# Mutating a helical minibinder against a Marinomonas orphan protein

The surface covered by this binder lay on an orphan protein from an unclassified Marinomonas, of which the sequence may represent only one domain. It was a basic patch, with lysines and arginines projecting from helices, among asparagines, a tryptophan and a loop bearing a tyrosine.

Target sequence: MFSLGCAYRHAKTVFILPTPPKGEYLVDPNGHLNQPCVADIIAQDGNHWRKILTIMAKLTAGKMDWREYRDTRLIQESECVLFQMPEYLDQDKRYYVCGGQMQSLVKETRDFIQLDEKGLIKVDQNLIFCPYPDYRQFPNKLIDLNLAYLNQVLENK

Starting binder sequence: MSKAEKKKRNKARLKVSKKLGKAVKKAVKKAIKERGISGGRAKRILKQLDKDIEIIIKQGLEDNSPDDEVYAMLEDAGEELLNE

All structures and binding outcomes described here came from computation, and none was measured.

The 84-residue binder met the target with its second and third helices. From helix 2, Asp52 paired with target Arg136, Gln59 lay against Tyr135, Glu62 hydrogen-bonded to Asn140, and Asp63 sat among Lys58, Trp66, Arg67 and Asn140. From helix 3, Glu69 paired with target Arg67 and Arg70, Met73 touched Tyr135, Asp76 paired with Lys51, and Glu80 with Lys51 and Arg136.

Each variant was built from the best design so far and compared with it. Mutations, always in the binder, were kept only if the variant was superior.

## Q59L

Predicted affinity rose with Q59L, which was carried forward. Like glutamine, the leucine in helix 2 rested on target Tyr135. Binder Ile55 now also reached Tyr135 and Arg136, while Asp52 kept its salt bridge to Arg136 but lost its packing there. A nonpolar side chain probably suited the aromatic ring better than an amide, which is costly to strip of water.

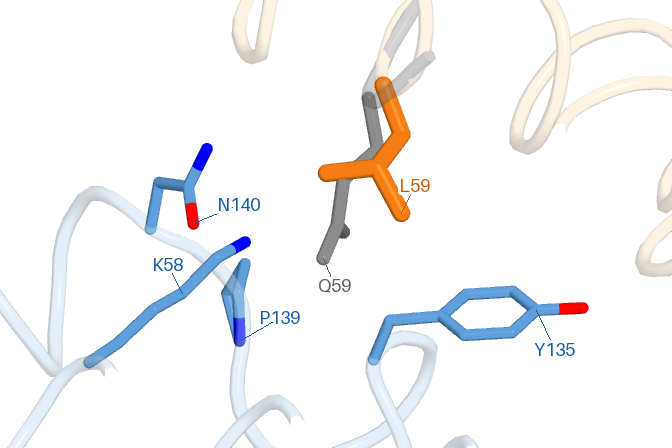
Q59L beside target Lys58, Tyr135, Pro139 and Asn140, with the old side chain gray, the new one orange and target residues blue. Each close-up shows one of several predicted models, with close polar atoms joined by dashes; a bond that most other predictions lack is treated as absent in the text.

## L59Y

The L59Y variant was inferior by the score. Tyrosine kept the contact with target Tyr135, extended to Asn140 and hydrogen-bonded to Lys58. These additions brought no net benefit, perhaps because the larger, rigid ring fitted the space less comfortably than leucine.

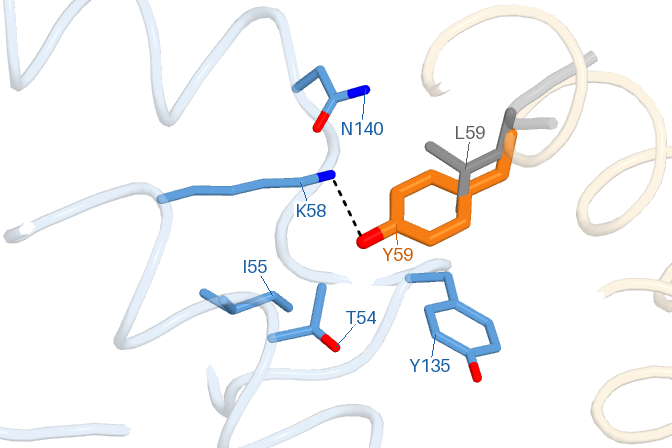
L59Y with target Lys58, Tyr135 and Asn140.

## D63S

With D63S, predicted affinity fell sharply, and the model could not place the binder reliably. The aspartate, in helix 2, had formed a salt bridge with target Lys58, lain against Trp66, and made hydrogen bonds to Asn140 and, through backbone, to Arg67. Serine is shorter and uncharged, and presumably could not sustain this network.

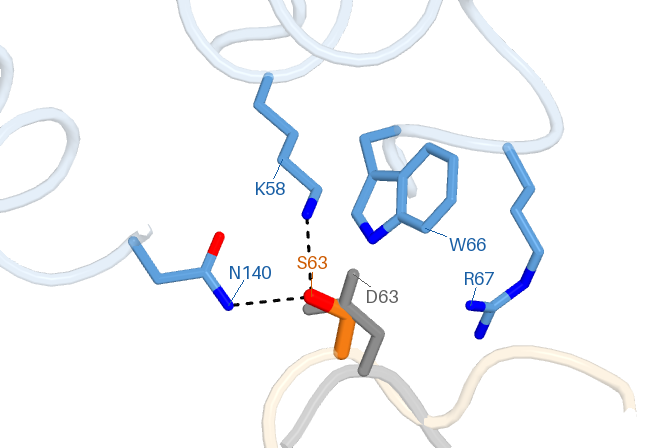
D63S among target Lys58, Trp66, Arg67 and Asn140.

## I56V and L59M

Combining I56V and L59M lowered predicted affinity. Both helix 2 positions still touched target Tyr135, but packing on Arg136 passed from binder Ile55 to Asp52. Valine offers less surface than isoleucine and methionine is more flexible than leucine, so either mutation could have loosened the fit.

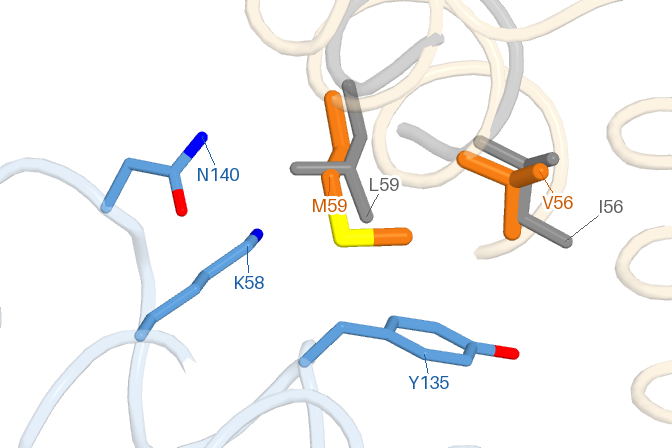
I56V and L59M near target Lys58, Tyr135 and Asn140.

## I56M

I56M left predicted affinity essentially unchanged. Methionine took over the isoleucine's contact with target Tyr135, although binder Ile55 lost its own. Position 56 seemed to tolerate a differently shaped nonpolar side chain of similar size.

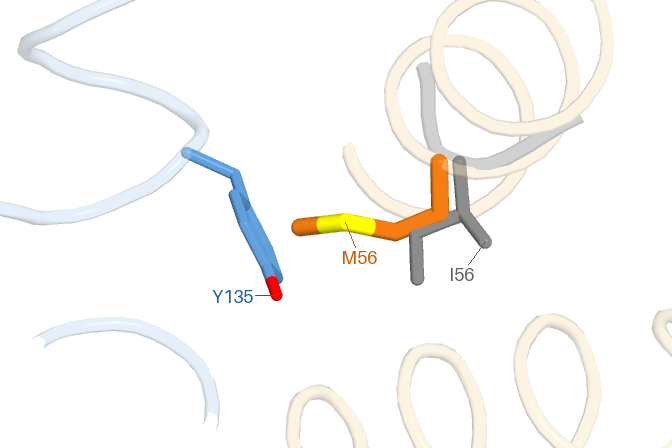
I56M next to target Tyr135.

## D52W and M73F

The variant carrying D52W and M73F was inferior by the score. In helix 2, tryptophan replaced the salt bridge to target Arg136 with packing alone. In helix 3, where methionine by now only grazed Tyr135, phenylalanine lay against target Arg50 and Lys51. Binder Ile55 also left Tyr135. The lost charge pair was a plausible cause, but the two mutations' effects could not be separated.

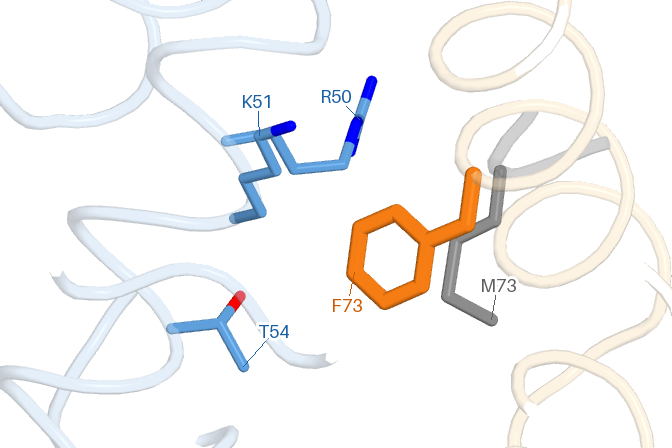
M73F with target Arg50, Lys51 and Thr54.

## D52Q

Predicted affinity also fell with D52Q. The neutral glutamine made no lasting contact with the target, and Arg136 lost its salt bridges to both Asp52 and binder Glu80. Binder Ile56 came away from Tyr135. New links from binder Asp76 to Arg50 and from Glu80 to Asn47 did not compensate, suggesting that an acid facing Arg136 helped seat this design.

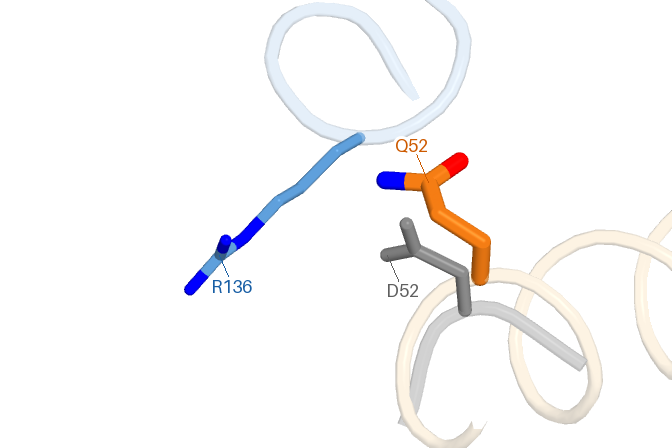
D52Q opposite target Arg136.

## N64Y

N64Y made no appreciable difference to the score. In the loop between helices 2 and 3, asparagine and tyrosine alike only brushed target Arg67, so the ring apparently found little to engage.

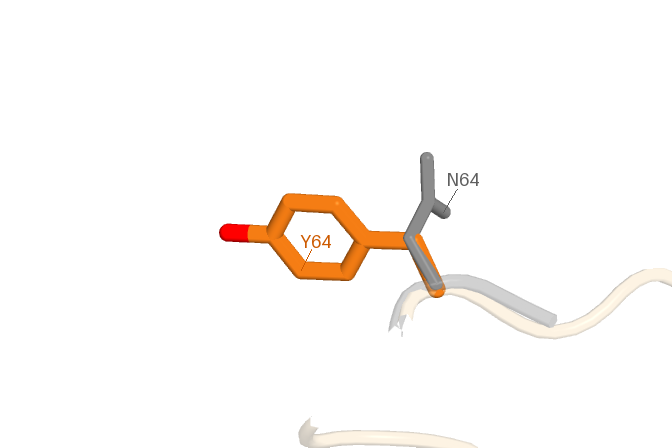
N64Y, with no target residue near enough to draw.

## P66F

By the score, P66F was inferior. The proline, in the same loop, had skimmed target Arg67, whereas phenylalanine had no consistent partner. Binder Asp67 gained a salt bridge to target Arg67, and Glu69 one to Arg50, but Asp63 lost its backbone hydrogen bond to Arg67 and Ile55 left Arg136. Proline restricts the backbone, and may have been shaping the loop next to Asp63.

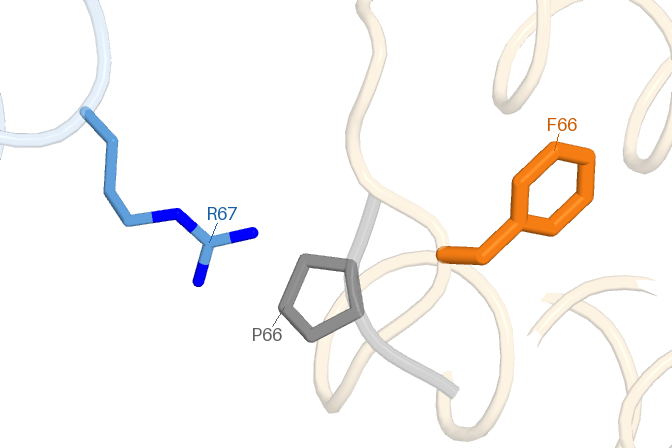
P66F near target Arg67.

## M73Y

M73Y raised predicted affinity and joined Q59L in the best design so far. Where methionine had scarcely reached target Tyr135, tyrosine lay against it and against Arg50 and Lys51. A broad ring can cover the aliphatic stems of basic residues while its hydroxyl stays compatible with polar surroundings. Phenylalanine had not reached Tyr135, but it had come with D52W, so the hydroxyl's contribution remained uncertain.

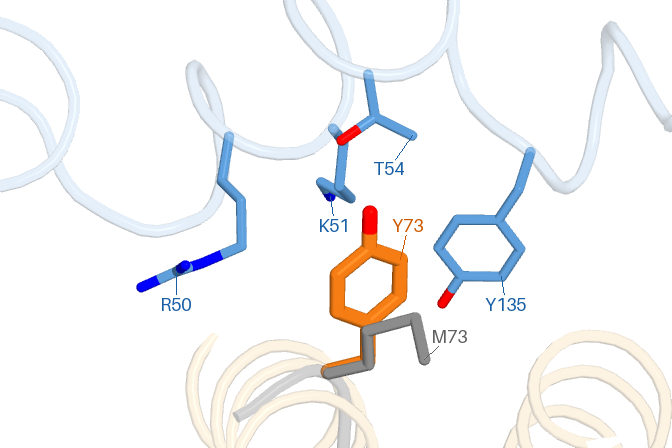
M73Y with target Arg50, Lys51, Thr54 and Tyr135.

## D63N

D63N caused a steep fall in predicted affinity and left no dependable model of the complex. Asparagine nearly matches aspartate in size and can still form hydrogen bonds, but it cannot make a salt bridge with target Lys58. This pointed to the negative charge as the property that mattered.

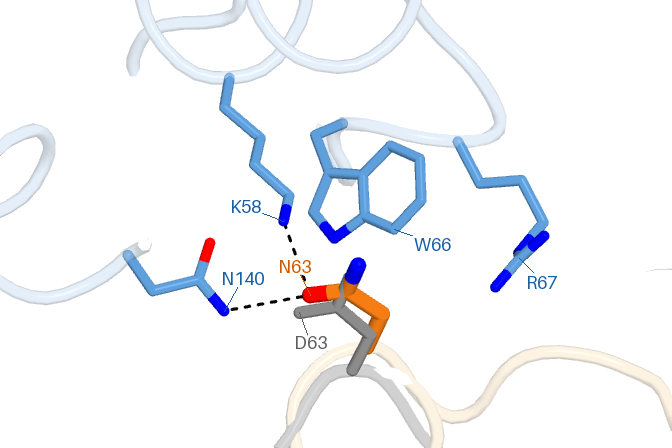
D63N among target Lys58, Trp66, Arg67 and Asn140.

## S17N

The S17N variant scored about level with the best design so far. Neither serine nor asparagine at this helix 1 position kept in contact with the target, consistent with a site outside the interface.

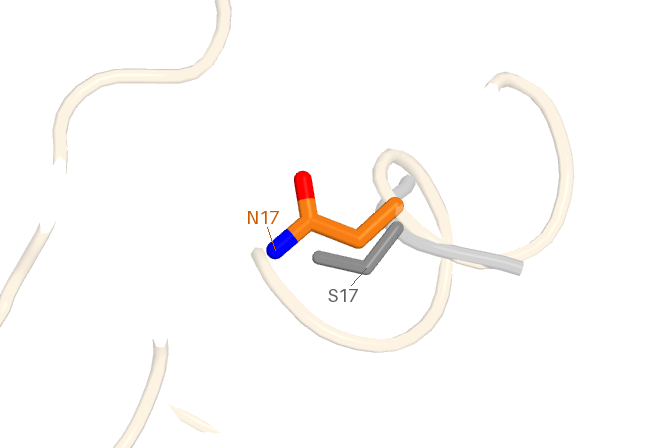
S17N, with no target residue within drawing range.

## D63F

D63F was far inferior by the score, and the binder's placement became uncertain. Phenylalanine might seem a natural partner for target Trp66, but it offers neither a charge for Lys58 nor a side-chain hydrogen bond for Asn140. Small, isosteric and aromatic replacements had all fared badly, which again implicated the carboxylate.

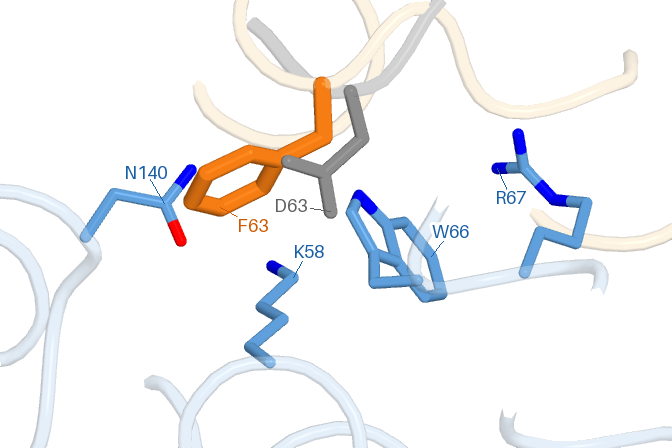
The D63F variant laid onto the earlier design's pose, with target Lys58, Trp66, Arg67 and Asn140.

## L59P

Predicted affinity dropped steeply with L59P, and no trustworthy binding arrangement emerged. Proline removed the leucine that had covered target Tyr135. Lacking a backbone amide hydrogen, it probably also distorted helix 2 about one turn from Asp63.

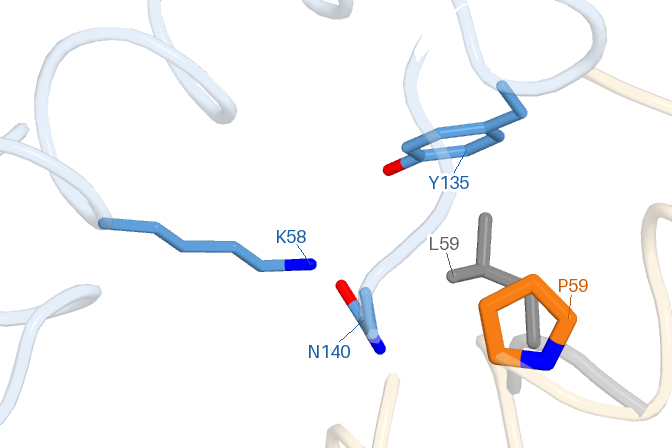
L59P near target Lys58, Tyr135 and Asn140.

## L59I

Changing leucine to its isomer, L59I, lowered predicted affinity. Isoleucine still touched target Tyr135, but Asp52 replaced binder Ile55 in packing against Arg136. Hydrophobicity alone was evidently insufficient: branching nearer the backbone may have altered the fit, and isoleucine is also less favorable in a helix.

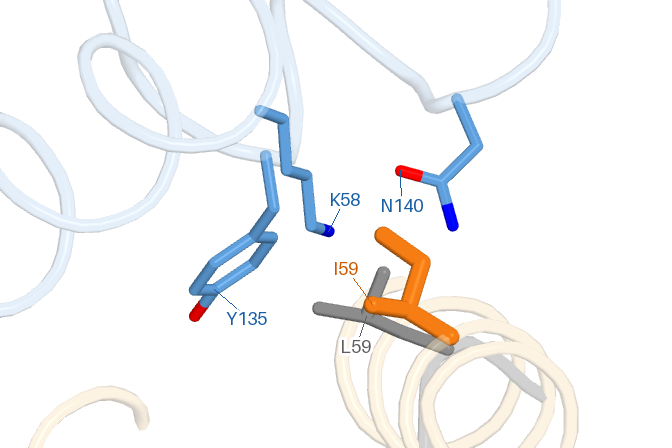
L59I beside target Lys58, Tyr135 and Asn140.

## A72H and Y73D

Together, A72H and Y73D left predicted affinity about where it was. In helix 3, histidine lay against target Asn47, replacing alanine's backbone hydrogen bond. Aspartate gave up the tyrosine's packing for a hydrogen bond to Asn47 and a salt bridge to Arg50. Binder Glu69 also engaged Arg50 and Asp76 hydrogen-bonded to Asn47, while Ile55 left Arg136 and Glu80 left Lys51. The polar gains seemed to balance the losses, and the design retained Ala72 and Tyr73.

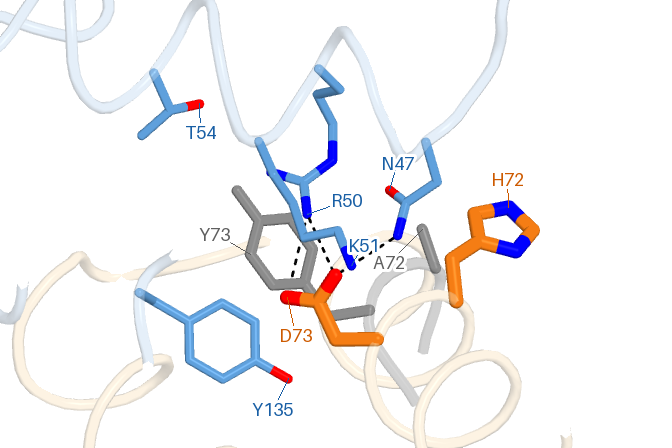
A72H and Y73D with target Asn47, Arg50, Lys51 and Tyr135.

## I56R

The I56R variant was markedly inferior by the score. Arginine still lay on target Tyr135, but brought a positive charge close to Lys51. Binder Tyr73 lost its hold on Arg50 and Lys51, and Glu69 its salt bridge to Arg70. Repulsion in this arrangement may have disturbed the seating of helix 3.

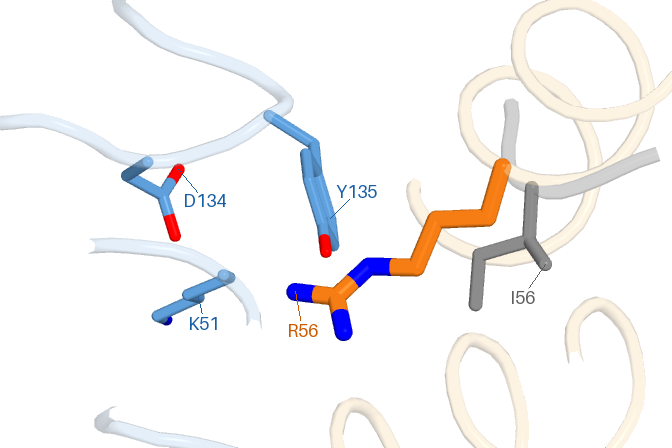
I56R near target Lys51, Asp134 and Tyr135.

## I56R and D76S

When I56R was combined with D76S, predicted affinity rose, and both mutations were kept. Ser76 in helix 3 only brushed target Asn47 and Arg50, giving up the aspartate's packing on Asn47 and salt bridge to Lys51. Arg56 rested on Tyr135, now without the close approach to Lys51. Binder Tyr73 gained packing and a backbone hydrogen bond with Asn47, and Glu80 bonded to the Asn47 backbone. Binder Asp52 lost its salt bridge to Arg136, Ile55 its contact with Tyr135, and Ala72 its bond to Asn47.

Comparison with I56R alone showed that D76S reversed a large predicted loss, perhaps by letting the interface settle into an arrangement that accommodated arginine. D76S was never tried by itself, so its value alongside Ile56 remained unknown.

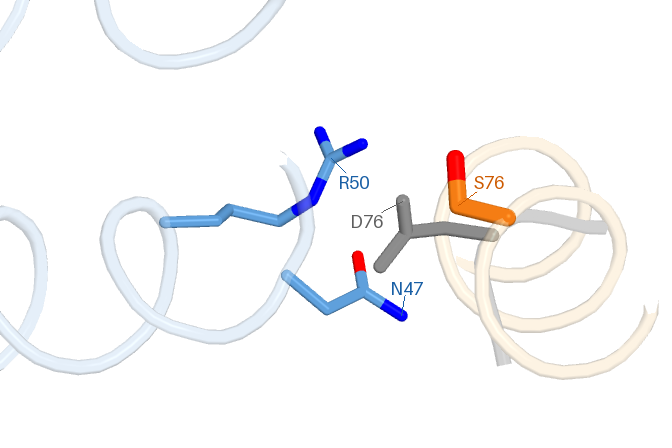
D76S near target Asn47 and Arg50, with the old binder laid onto the new pose.

## The resulting design

The best design overall carried I56R, Q59L, M73Y and D76S. It was far superior to the start by the score, and its interface was modelled with confidence.

Final binder sequence: MSKAEKKKRNKARLKVSKKLGKAVKKAVKKAIKERGISGGRAKRILKQLDKDIEIRIKLGLEDNSPDDEVYAYLESAGEELLNE

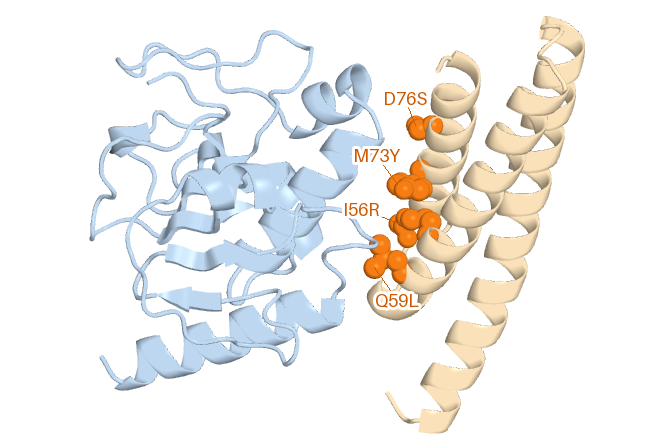
The final complex, with the target pale blue, the binder pale orange and side chains that differ from the start as orange spheres.

## What the target wants from a binder

Above all, the predictions favored aspartate at binder position 63, facing target Lys58, Trp66, Arg67 and Asn140. Around it in the final model, binder Glu62 hydrogen-bonded to Asn140, Ser65 to Arg67, and Glu69 paired with Arg67 and Arg70, although these supporting positions were never mutated.

Target Tyr135 was the center of the packing. The predictions preferred leucine at binder position 59 and tyrosine at 73, where the final ring also met Asn47 and Lys51. Aspartate at 73 was comparable when accompanied by His72. Position 56 accepted isoleucine or methionine, and arginine was favored only together with Ser76. An acid at 52 appeared useful while it paired with Arg136, though the final design did without that bridge.

The predictions argued against a neutral residue at 63, proline, isoleucine or tyrosine at 59, replacing the loop's Pro66 with phenylalanine, and a positive charge crowding target Lys51.